The target was an Asp23/Gls24 family envelope stress response protein from Micromonospora. The site of interest spanned several of its strands, an adjoining helix and nearby loops.

Target sequence: MTGTLPRRATAPATRSEERIAGLAEEAARRDPAVSDPVATVRVDGVAVRVDLDLVVAHGAPLAAVAEAVRRRVAARVGAHTGLTVEAVTVTVVGLRLPGEPAGLRAGRGGPARETT

The starting design was a 90-residue helical minibinder: PSGKERIEKLAERFLKLLKYLYERATEEQRKEFLKIAEEFLEIVEELIEEVEKAESEEEEKYLEKRLRMVIKGYIAEIEAKGMAKANASN

Co-folded model of the target and the binder:
């Protein structure tokens, strides 16, 4: 079913790529509609490409959120690395309902979330 | 949360996205979304069985990543068929 676009992250990320992915994820989290950003970064010479998967709040304007995040991530990565940002591809892979349970990423991360 | 719980939550969120797109789809597209949902649920069942046998957090993270890649593949297919208005790409 997905054979026409088989893409998977088979090569391990370098430490630099992991740090840039963290930066991209931090930039994405600044949008209150975004949760659980996951970035995959590849650096090739002086260029960097970022693939970013988001969960976005239900009811948010999905395309506008995705575009704002794309622009913020491109700016932040470019500024912090000095590399040419060739692409930031943002994909909404899920929706979050209001009142989403606390601790989605970590039972150890936050007592501040609502229960479901 | 356990690896199983994380996989279930990812699956639940993708199914909500599929439902969102389904509600906005033409009748022809709705048939495609239902087929995707059925296939996805079969994959999730298999991943749940695998995560229940996992012996380490690293194995659980690997299985979670496999599910993320499956979701991304379906999103790419949906976009290629012109069935997604809500995603942004370059």
């Amino acid at each position: 079913m997905t054979g026409t676009l088989p893409r998977r992250a088979t090569a391990p990320a370098t430490r630099s790529e992991e740090r840039i992915a963290g930066l991209a994820e931090e930039a994405a989290r600044r949008d209150p509609a975004v949760s659980d950003p996951v970035a995959t970064v590849r650096v090739d010479g002086v260029a960097v490409r970022v693939d970013l998967d988001l969960v976005v709040a239900h009811g948010a304007p999905l395309a506008a959120v995705a575009e704002a995040v794309r622009r913020r991530v491109a700016a932040r990565v470019g500024a912090h690395t000095g590399l040419t940002v060739e692409a930031v591809t943002v994909t909404v892979v899920g929706l979050r309902l209001p009142g989403e349970p606390a601790g989605l990423r970590a039972g150890r991360g936050g007592p501040a979330r609502e229960t479901t | 949360p356990s690896g199983k719980e994380r996989i279930e939550k990812l699956a639940e969120r993708f199914l909500k996205l599929l439902k969102y797109l389904y509600e906005r789809a033409t009748e022809e597209q709705r048939k495609e979304f239902l087929k995707i949902a059925e296939e996805f649920l079969e994959i999730v069942e298999e991943l749940i069985e695998e995560v229940e046998k996992a012996e380490s957090e690293e194995e659980e993270k690997y299985l979670e990543k496999r599910l993320r890649m499956v979701i991304k593949g379906y999103i790419a297919e949906i976009e290629a068929k012109g069935m997604a208005k809500a995603n942004a790409s370059n």

All structures and binding outcomes here were computed, not measured. Each step made one substitution in the working design, the best binder up to that point.

In the first step, with valine in place of the binder's Asn90, predicted affinity fell. This residue ended the binder's C-terminal loop. Neither the start nor the variant could be placed reliably on the target, so no contact explained the drop, and asparagine stayed.

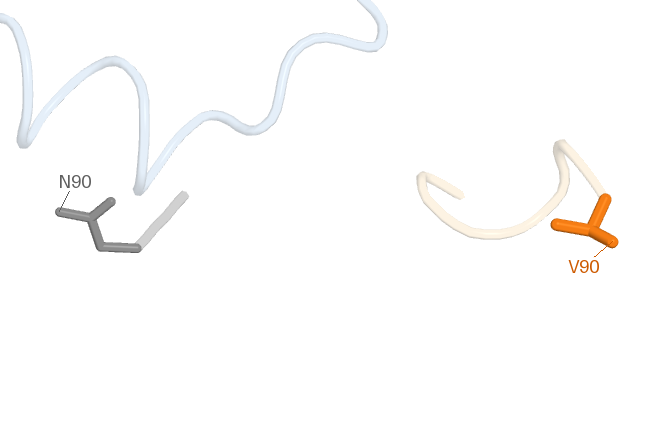
Valine in place of binder Asn90, with the old side chain gray and the new one orange; target residues, blue in close-ups, were too distant to draw. Throughout, dashed lines are the polar contacts of just the one model drawn; a bond that most other predictions lack is treated as absent in the text.

Glutamine in place of Ala86, in the same binder loop, sent modelled binding down. The side chain became longer and polar, but its surroundings on the target were uncertain in both versions. The substitution was dropped.

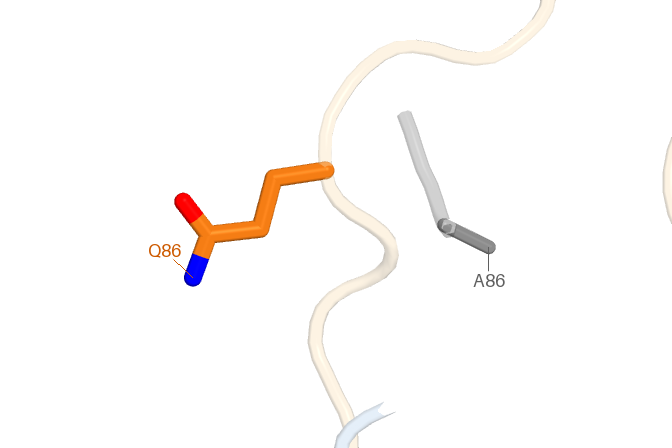
Glutamine in place of binder Ala86, with no target residue near enough to draw.

Tryptophan in place of Glu39, in the binder's second helix, was predicted to harm binding. Trading a negative charge for a large aromatic ring produced no dependable complex to interpret, and glutamate was kept.

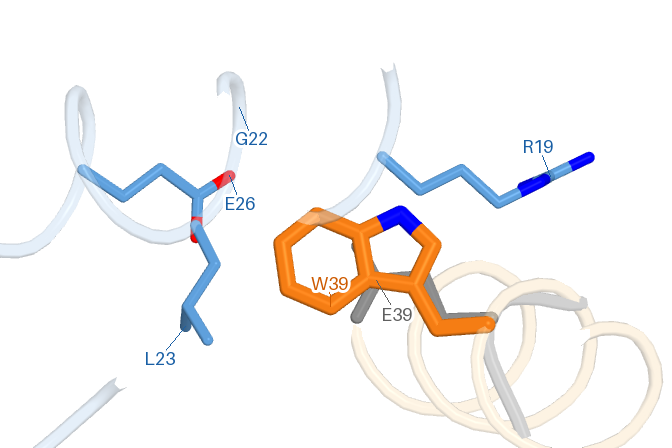
Tryptophan in place of binder Glu39, with target Arg19, Gly22, Leu23 and Glu26.

Isoleucine in place of Arg6, in the binder's first helix, gave weaker computed binding than the working design. A hydrophobic side chain replaced a charged one, but the binder's position remained unresolved, as did the cause. Arginine stayed.

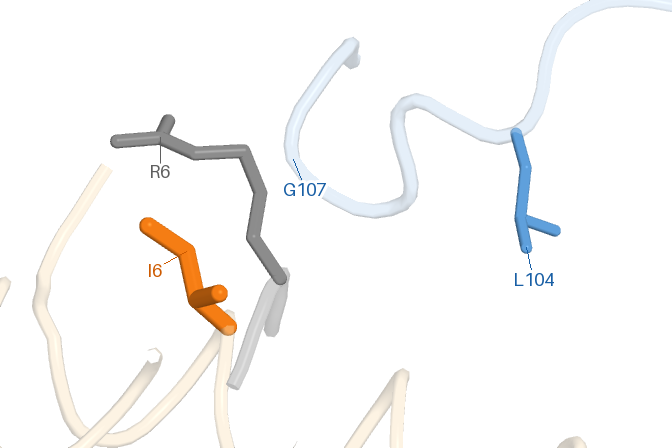
Isoleucine in place of binder Arg6, with target Leu104 and Gly107.

The binder bearing tryptophan in place of Phe14 underperformed the working design in the predictions. Enlarging this first-helix ring did not settle the binder on the target, and the substitution was set aside.

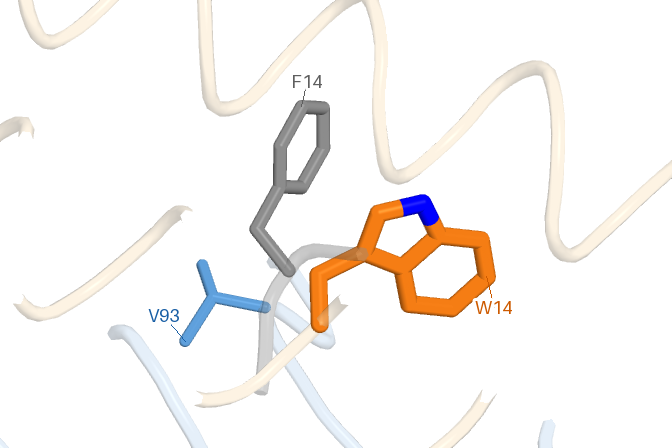
Tryptophan in place of binder Phe14, with target Val93.

With lysine in place of the binder's Arg13, expected affinity fell. This first-helix position kept its positive charge but lost the guanidinium group, which can donate hydrogen bonds in several directions. Without a trustworthy complex for either version, the importance of that loss was unknown. The start remained the working design.

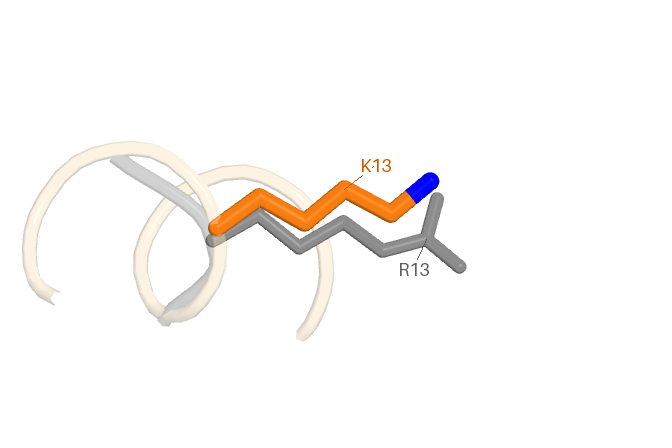
Lysine in place of binder Arg13, with no target residue within drawing range.

Valine in place of Ala86 on the binder sent predicted binding sharply up. The binder now took a well-defined position, with Val86 in its C-terminal loop resting against Leu62 of the target's helix. Since glutamine had done worse here, the gain probably came from a compact hydrophobic group meeting the leucine, more than from added size alone. Val86 was carried forward.

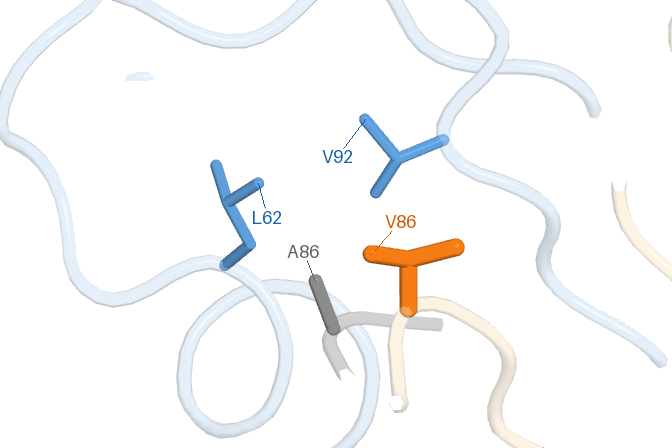
Valine in place of binder Ala86, with target Leu62 and Val92.

Tyrosine in place of Leu17, in the binder's first helix, was very harmful to modelled binding. Leucine had nestled against target Val92, Val93, Gly94 and Leu95, whereas the variant had no reliable placement. That nonpolar stretch may have lacked both room for a rigid ring and a partner for its hydroxyl. Leucine stayed.

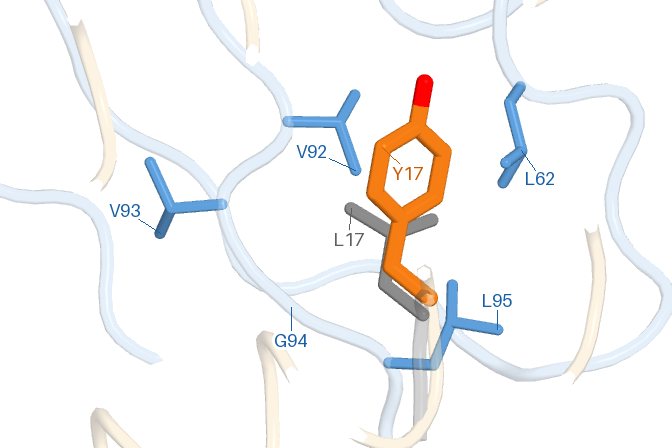
Tyrosine in place of binder Leu17, with target Leu62 and Val92 through Leu95.

Phenylalanine in place of the binder's Ala88 made computed binding far weaker. This loop alanine had lain against target Ala66, Glu67 and Arg70 while its backbone hydrogen-bonded to that of target Val90. With phenylalanine the whole arrangement became uncertain, suggesting that a small residue fitted best between the target's helix and strand. Alanine was retained.

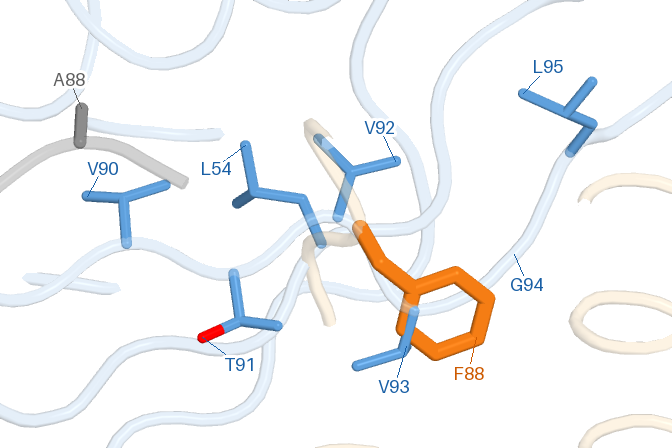
Phenylalanine in place of binder Ala88, with target Leu54 and Val90 through Leu95.

The binder bearing tyrosine in place of Lys16 was predicted to outperform the working design by a wide margin. From the first helix, lysine had formed a salt bridge with target Glu100. Tyrosine instead lay against target His58, Leu95, Arg96, Leu97 and Pro98. Binder Glu12 and Arg13 also gained contact with target Leu97, and Glu12 no longer sat near the like charge of Glu100. A broad ring covering these loops, together with the eased repulsion, plausibly outweighed the lost salt bridge. Tyr16 joined Val86 in the working design.

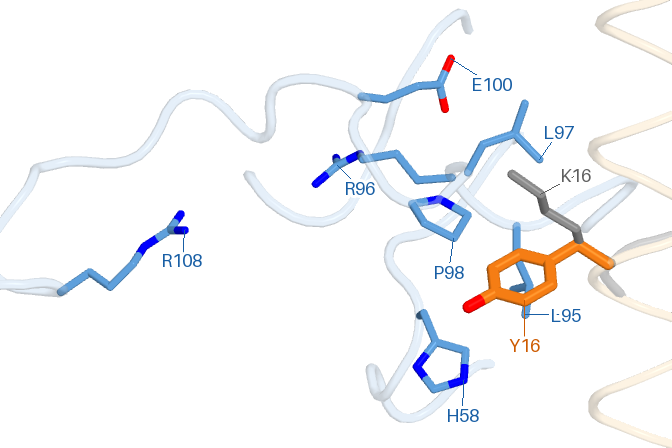
Tyrosine in place of binder Lys16, with target His58, Leu95 through Pro98, and Glu100.

With tyrosine in place of the binder's Asn90, predicted affinity fell steeply. The terminal asparagine had touched target Arg70 and Ala87 and hydrogen-bonded to the backbone of target Glu86 and Val88. The variant could not be positioned with confidence, perhaps because the ring kept the binder's tail from lying along the strand. It was discarded.

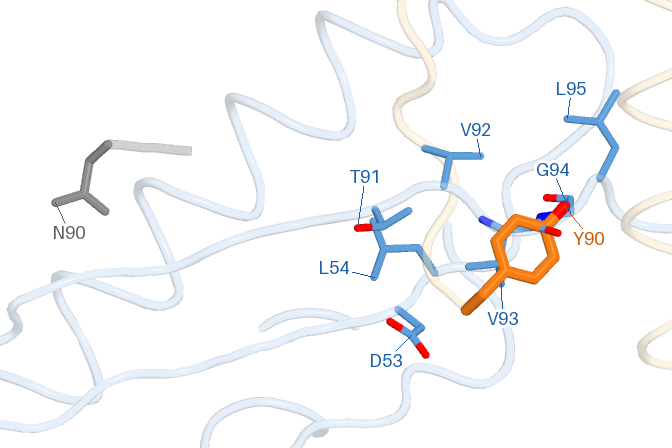
Tyrosine in place of binder Asn90, with target Asp53, Leu54 and Thr91 through Leu95.

Phenylalanine in place of Ala88, now on the binder carrying Tyr16, brought modelled binding down. The backbone bond to target Val90 survived, but the ring met target Ala63 and Ala66 and gave up Glu67 and Arg70. Binder Tyr16 gained a hydrogen bond to target His58 while losing Arg96, and binder Arg13 and Leu17 lost touch with target Leu97 and Val92, respectively. Bulk in the loop seemed to shift the first helix as well, and Ala88 stayed.

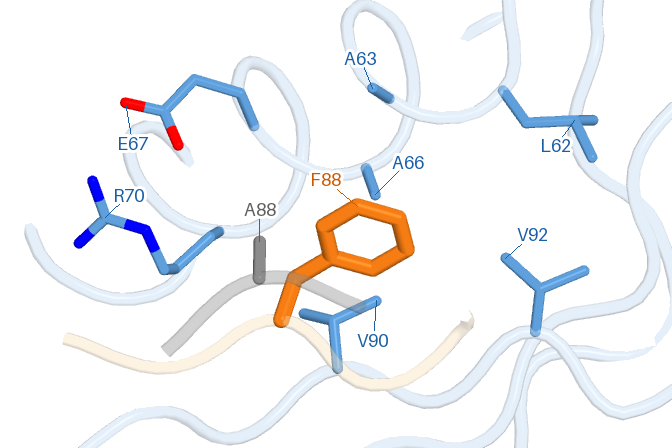
Phenylalanine in place of binder Ala88, with target Ala63, Ala66, Glu67, Arg70 and Val90.

Methionine in place of Ile75, in the binder's third helix, benefited predicted binding. Both side chains leaned on target Thr91. The differences lay in the binder's tail, where Asn87 gained a hydrogen bond to the backbone of target Val92 and Asn90 lost contact with target Arg70. Flexible, unbranched methionine may have let the tail settle more favorably along the strand. Met75 was carried forward.

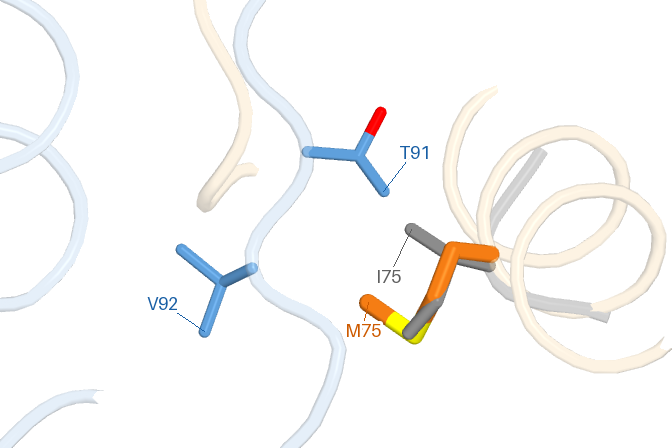
Methionine in place of binder Ile75, with target Thr91 and Val92.

Serine in place of the binder's Thr26 was about equivalent to the working design in computed binding. Neither residue made lasting contact with the target from this loop position, which likely explained why removing a methyl group mattered so little. Threonine was kept.

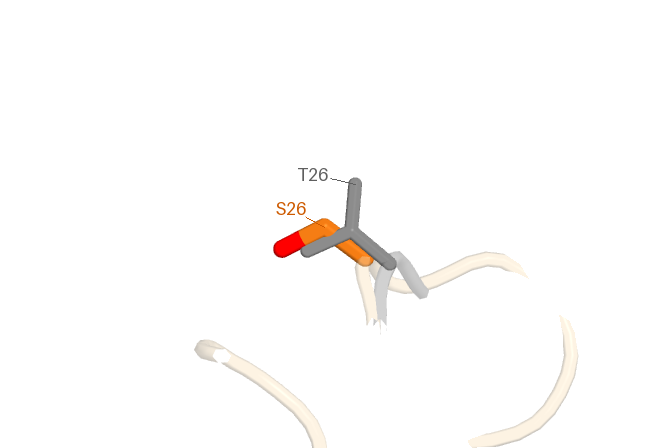
Serine in place of binder Thr26, with no target residue close enough to show.

The binder bearing leucine in place of Phe14 fell far short of the working design in the predictions. This first-helix phenylalanine had only grazed target Val93 and Gly94, yet the variant lost its defined position. Such light contact did not explain the result, although the ring may have supported the binder's own fold. With tryptophan also worse earlier, the position appeared sensitive to shape. Phe14 stayed.

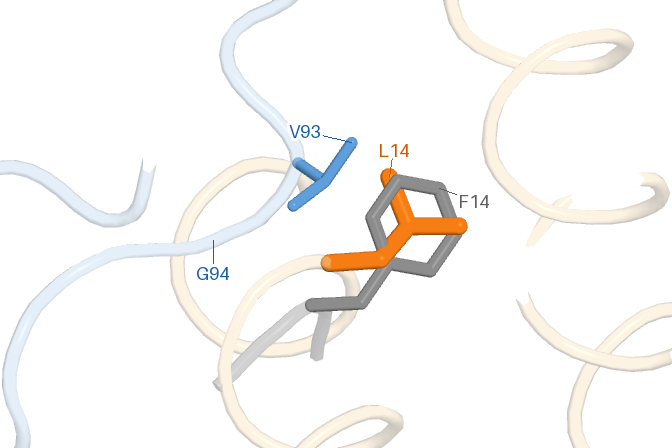
Leucine in place of binder Phe14, with target Val93 and Gly94.

With serine in place of the binder's Tyr16, expected affinity dropped greatly. Where tyrosine had covered target His58 and Leu95 through Pro98, serine merely brushed Leu95 and Leu97, and binder Arg13 lost its contact with Leu97. Both side chains carry a hydroxyl, so the comparison pointed to the ring's broad surface as the useful feature. Tyrosine was retained.

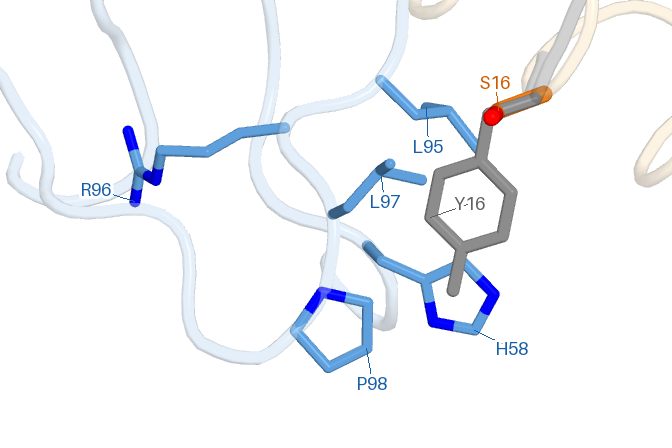
Serine in place of binder Tyr16, with target His58 and Leu95 through Pro98.

Glutamate in place of Lys72, in the binder's third helix, sent predicted binding far down. Lysine had formed salt bridges with target Asp51 and Asp53 and pressed against Asp53 and Thr91. No dependable complex emerged after the charge reversal, most likely because an acid facing these aspartates turned attraction into repulsion. Lys72 stayed.

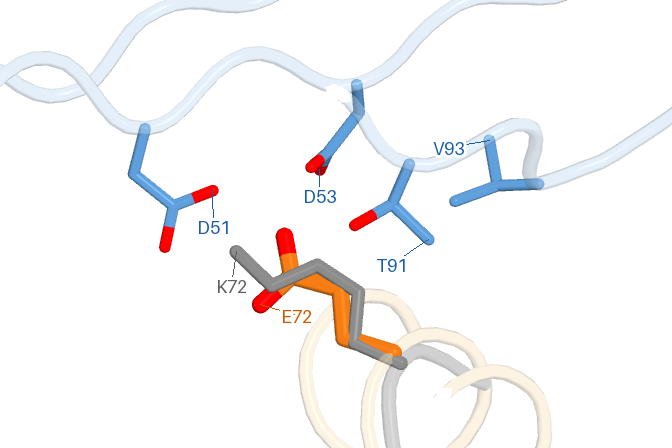
Glutamate in place of binder Lys72, with target Asp51, Asp53, Thr91 and Val93.

Phenylalanine in place of the binder's Asn90 did severe harm to modelled binding. The terminal asparagine had been held by a hydrogen bond between its backbone and that of target Val88, and the variant's placement was uncertain. A backbone bond alone did not explain a side-chain preference, but valine, tyrosine and phenylalanine had all done worse, suggesting that a small polar residue suited this end. Asparagine was kept.

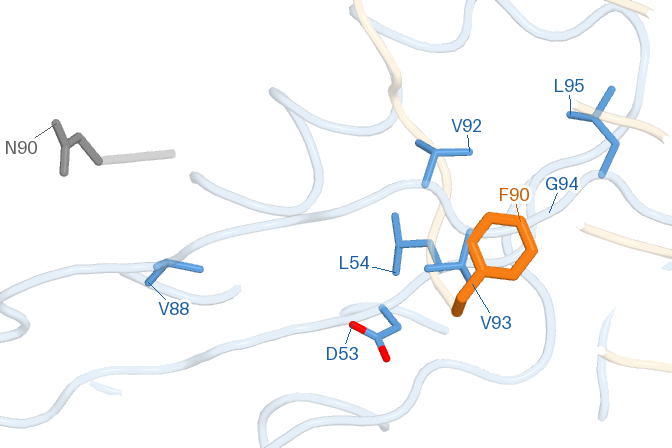
Phenylalanine in place of binder Asn90, with target Asp53, Leu54, Val88 and Val92 through Leu95.

Phenylalanine in place of the binder's Arg13 gave far weaker computed binding. From the first helix, arginine had made salt bridges with target Asp36 and Glu100, lain against Val55, Gly94, Leu95 and Leu97, and shared a backbone hydrogen bond with Leu95. The variant had no well-supported position. A ring could not replace those charge pairs, and the earlier lysine result, though from an unresolved complex, hinted that arginine's shape mattered too. Arg13 stayed.

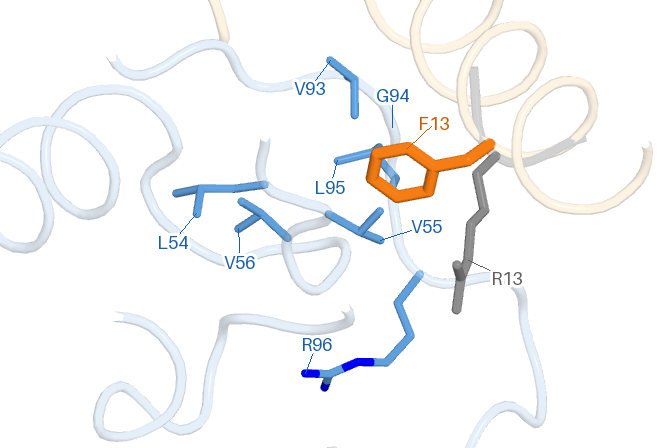
Phenylalanine in place of binder Arg13, with target Leu54 through Val56 and Val93 through Arg96.

The best design overall carried valine in place of Ala86, tyrosine in place of Lys16 and methionine in place of Ile75. It had a confidently modelled interface and was predicted to bind far better than the start.

Final sequence: PSGKERIEKLAERFLYLLKYLYERATEEQRKEFLKIAEEFLEIVEELIEEVEKAESEEEEKYLEKRLRMVIKGYMAEIEAKGMAKVNASN

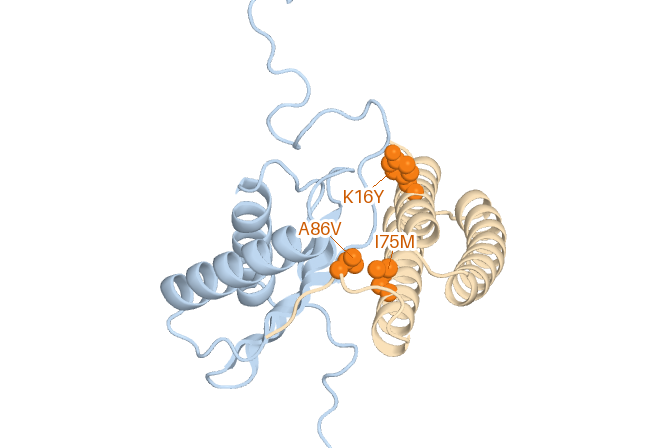
The whole final complex, with the target pale blue, the binder pale orange and the side chains that differ from the start as orange spheres.

The predictions favored a binder that engaged this target with its first helix, third helix and tail. On the first helix, they favored arginine at position 13 to reach target Asp36 and Glu100, a broad aromatic ring at 16 to cover target His58 and Leu95 through Pro98, and leucine at 17 against target Val92 through Leu95, with phenylalanine kept at 14. On the third helix, they favored a positive charge at 72 facing target Asp51 and Asp53, and flexible methionine at 75 over target Thr91. In the tail, they favored a compact hydrophobic residue at 86 against target Leu62 and Val92, a small one at 88 and asparagine at 90, with the backbone bonded to target Val88 and Val90. They disfavored aromatic rings at binder positions 13, 17, 88 and 90, a long polar side chain at 86, a tiny one at 16 and a negative charge at 72.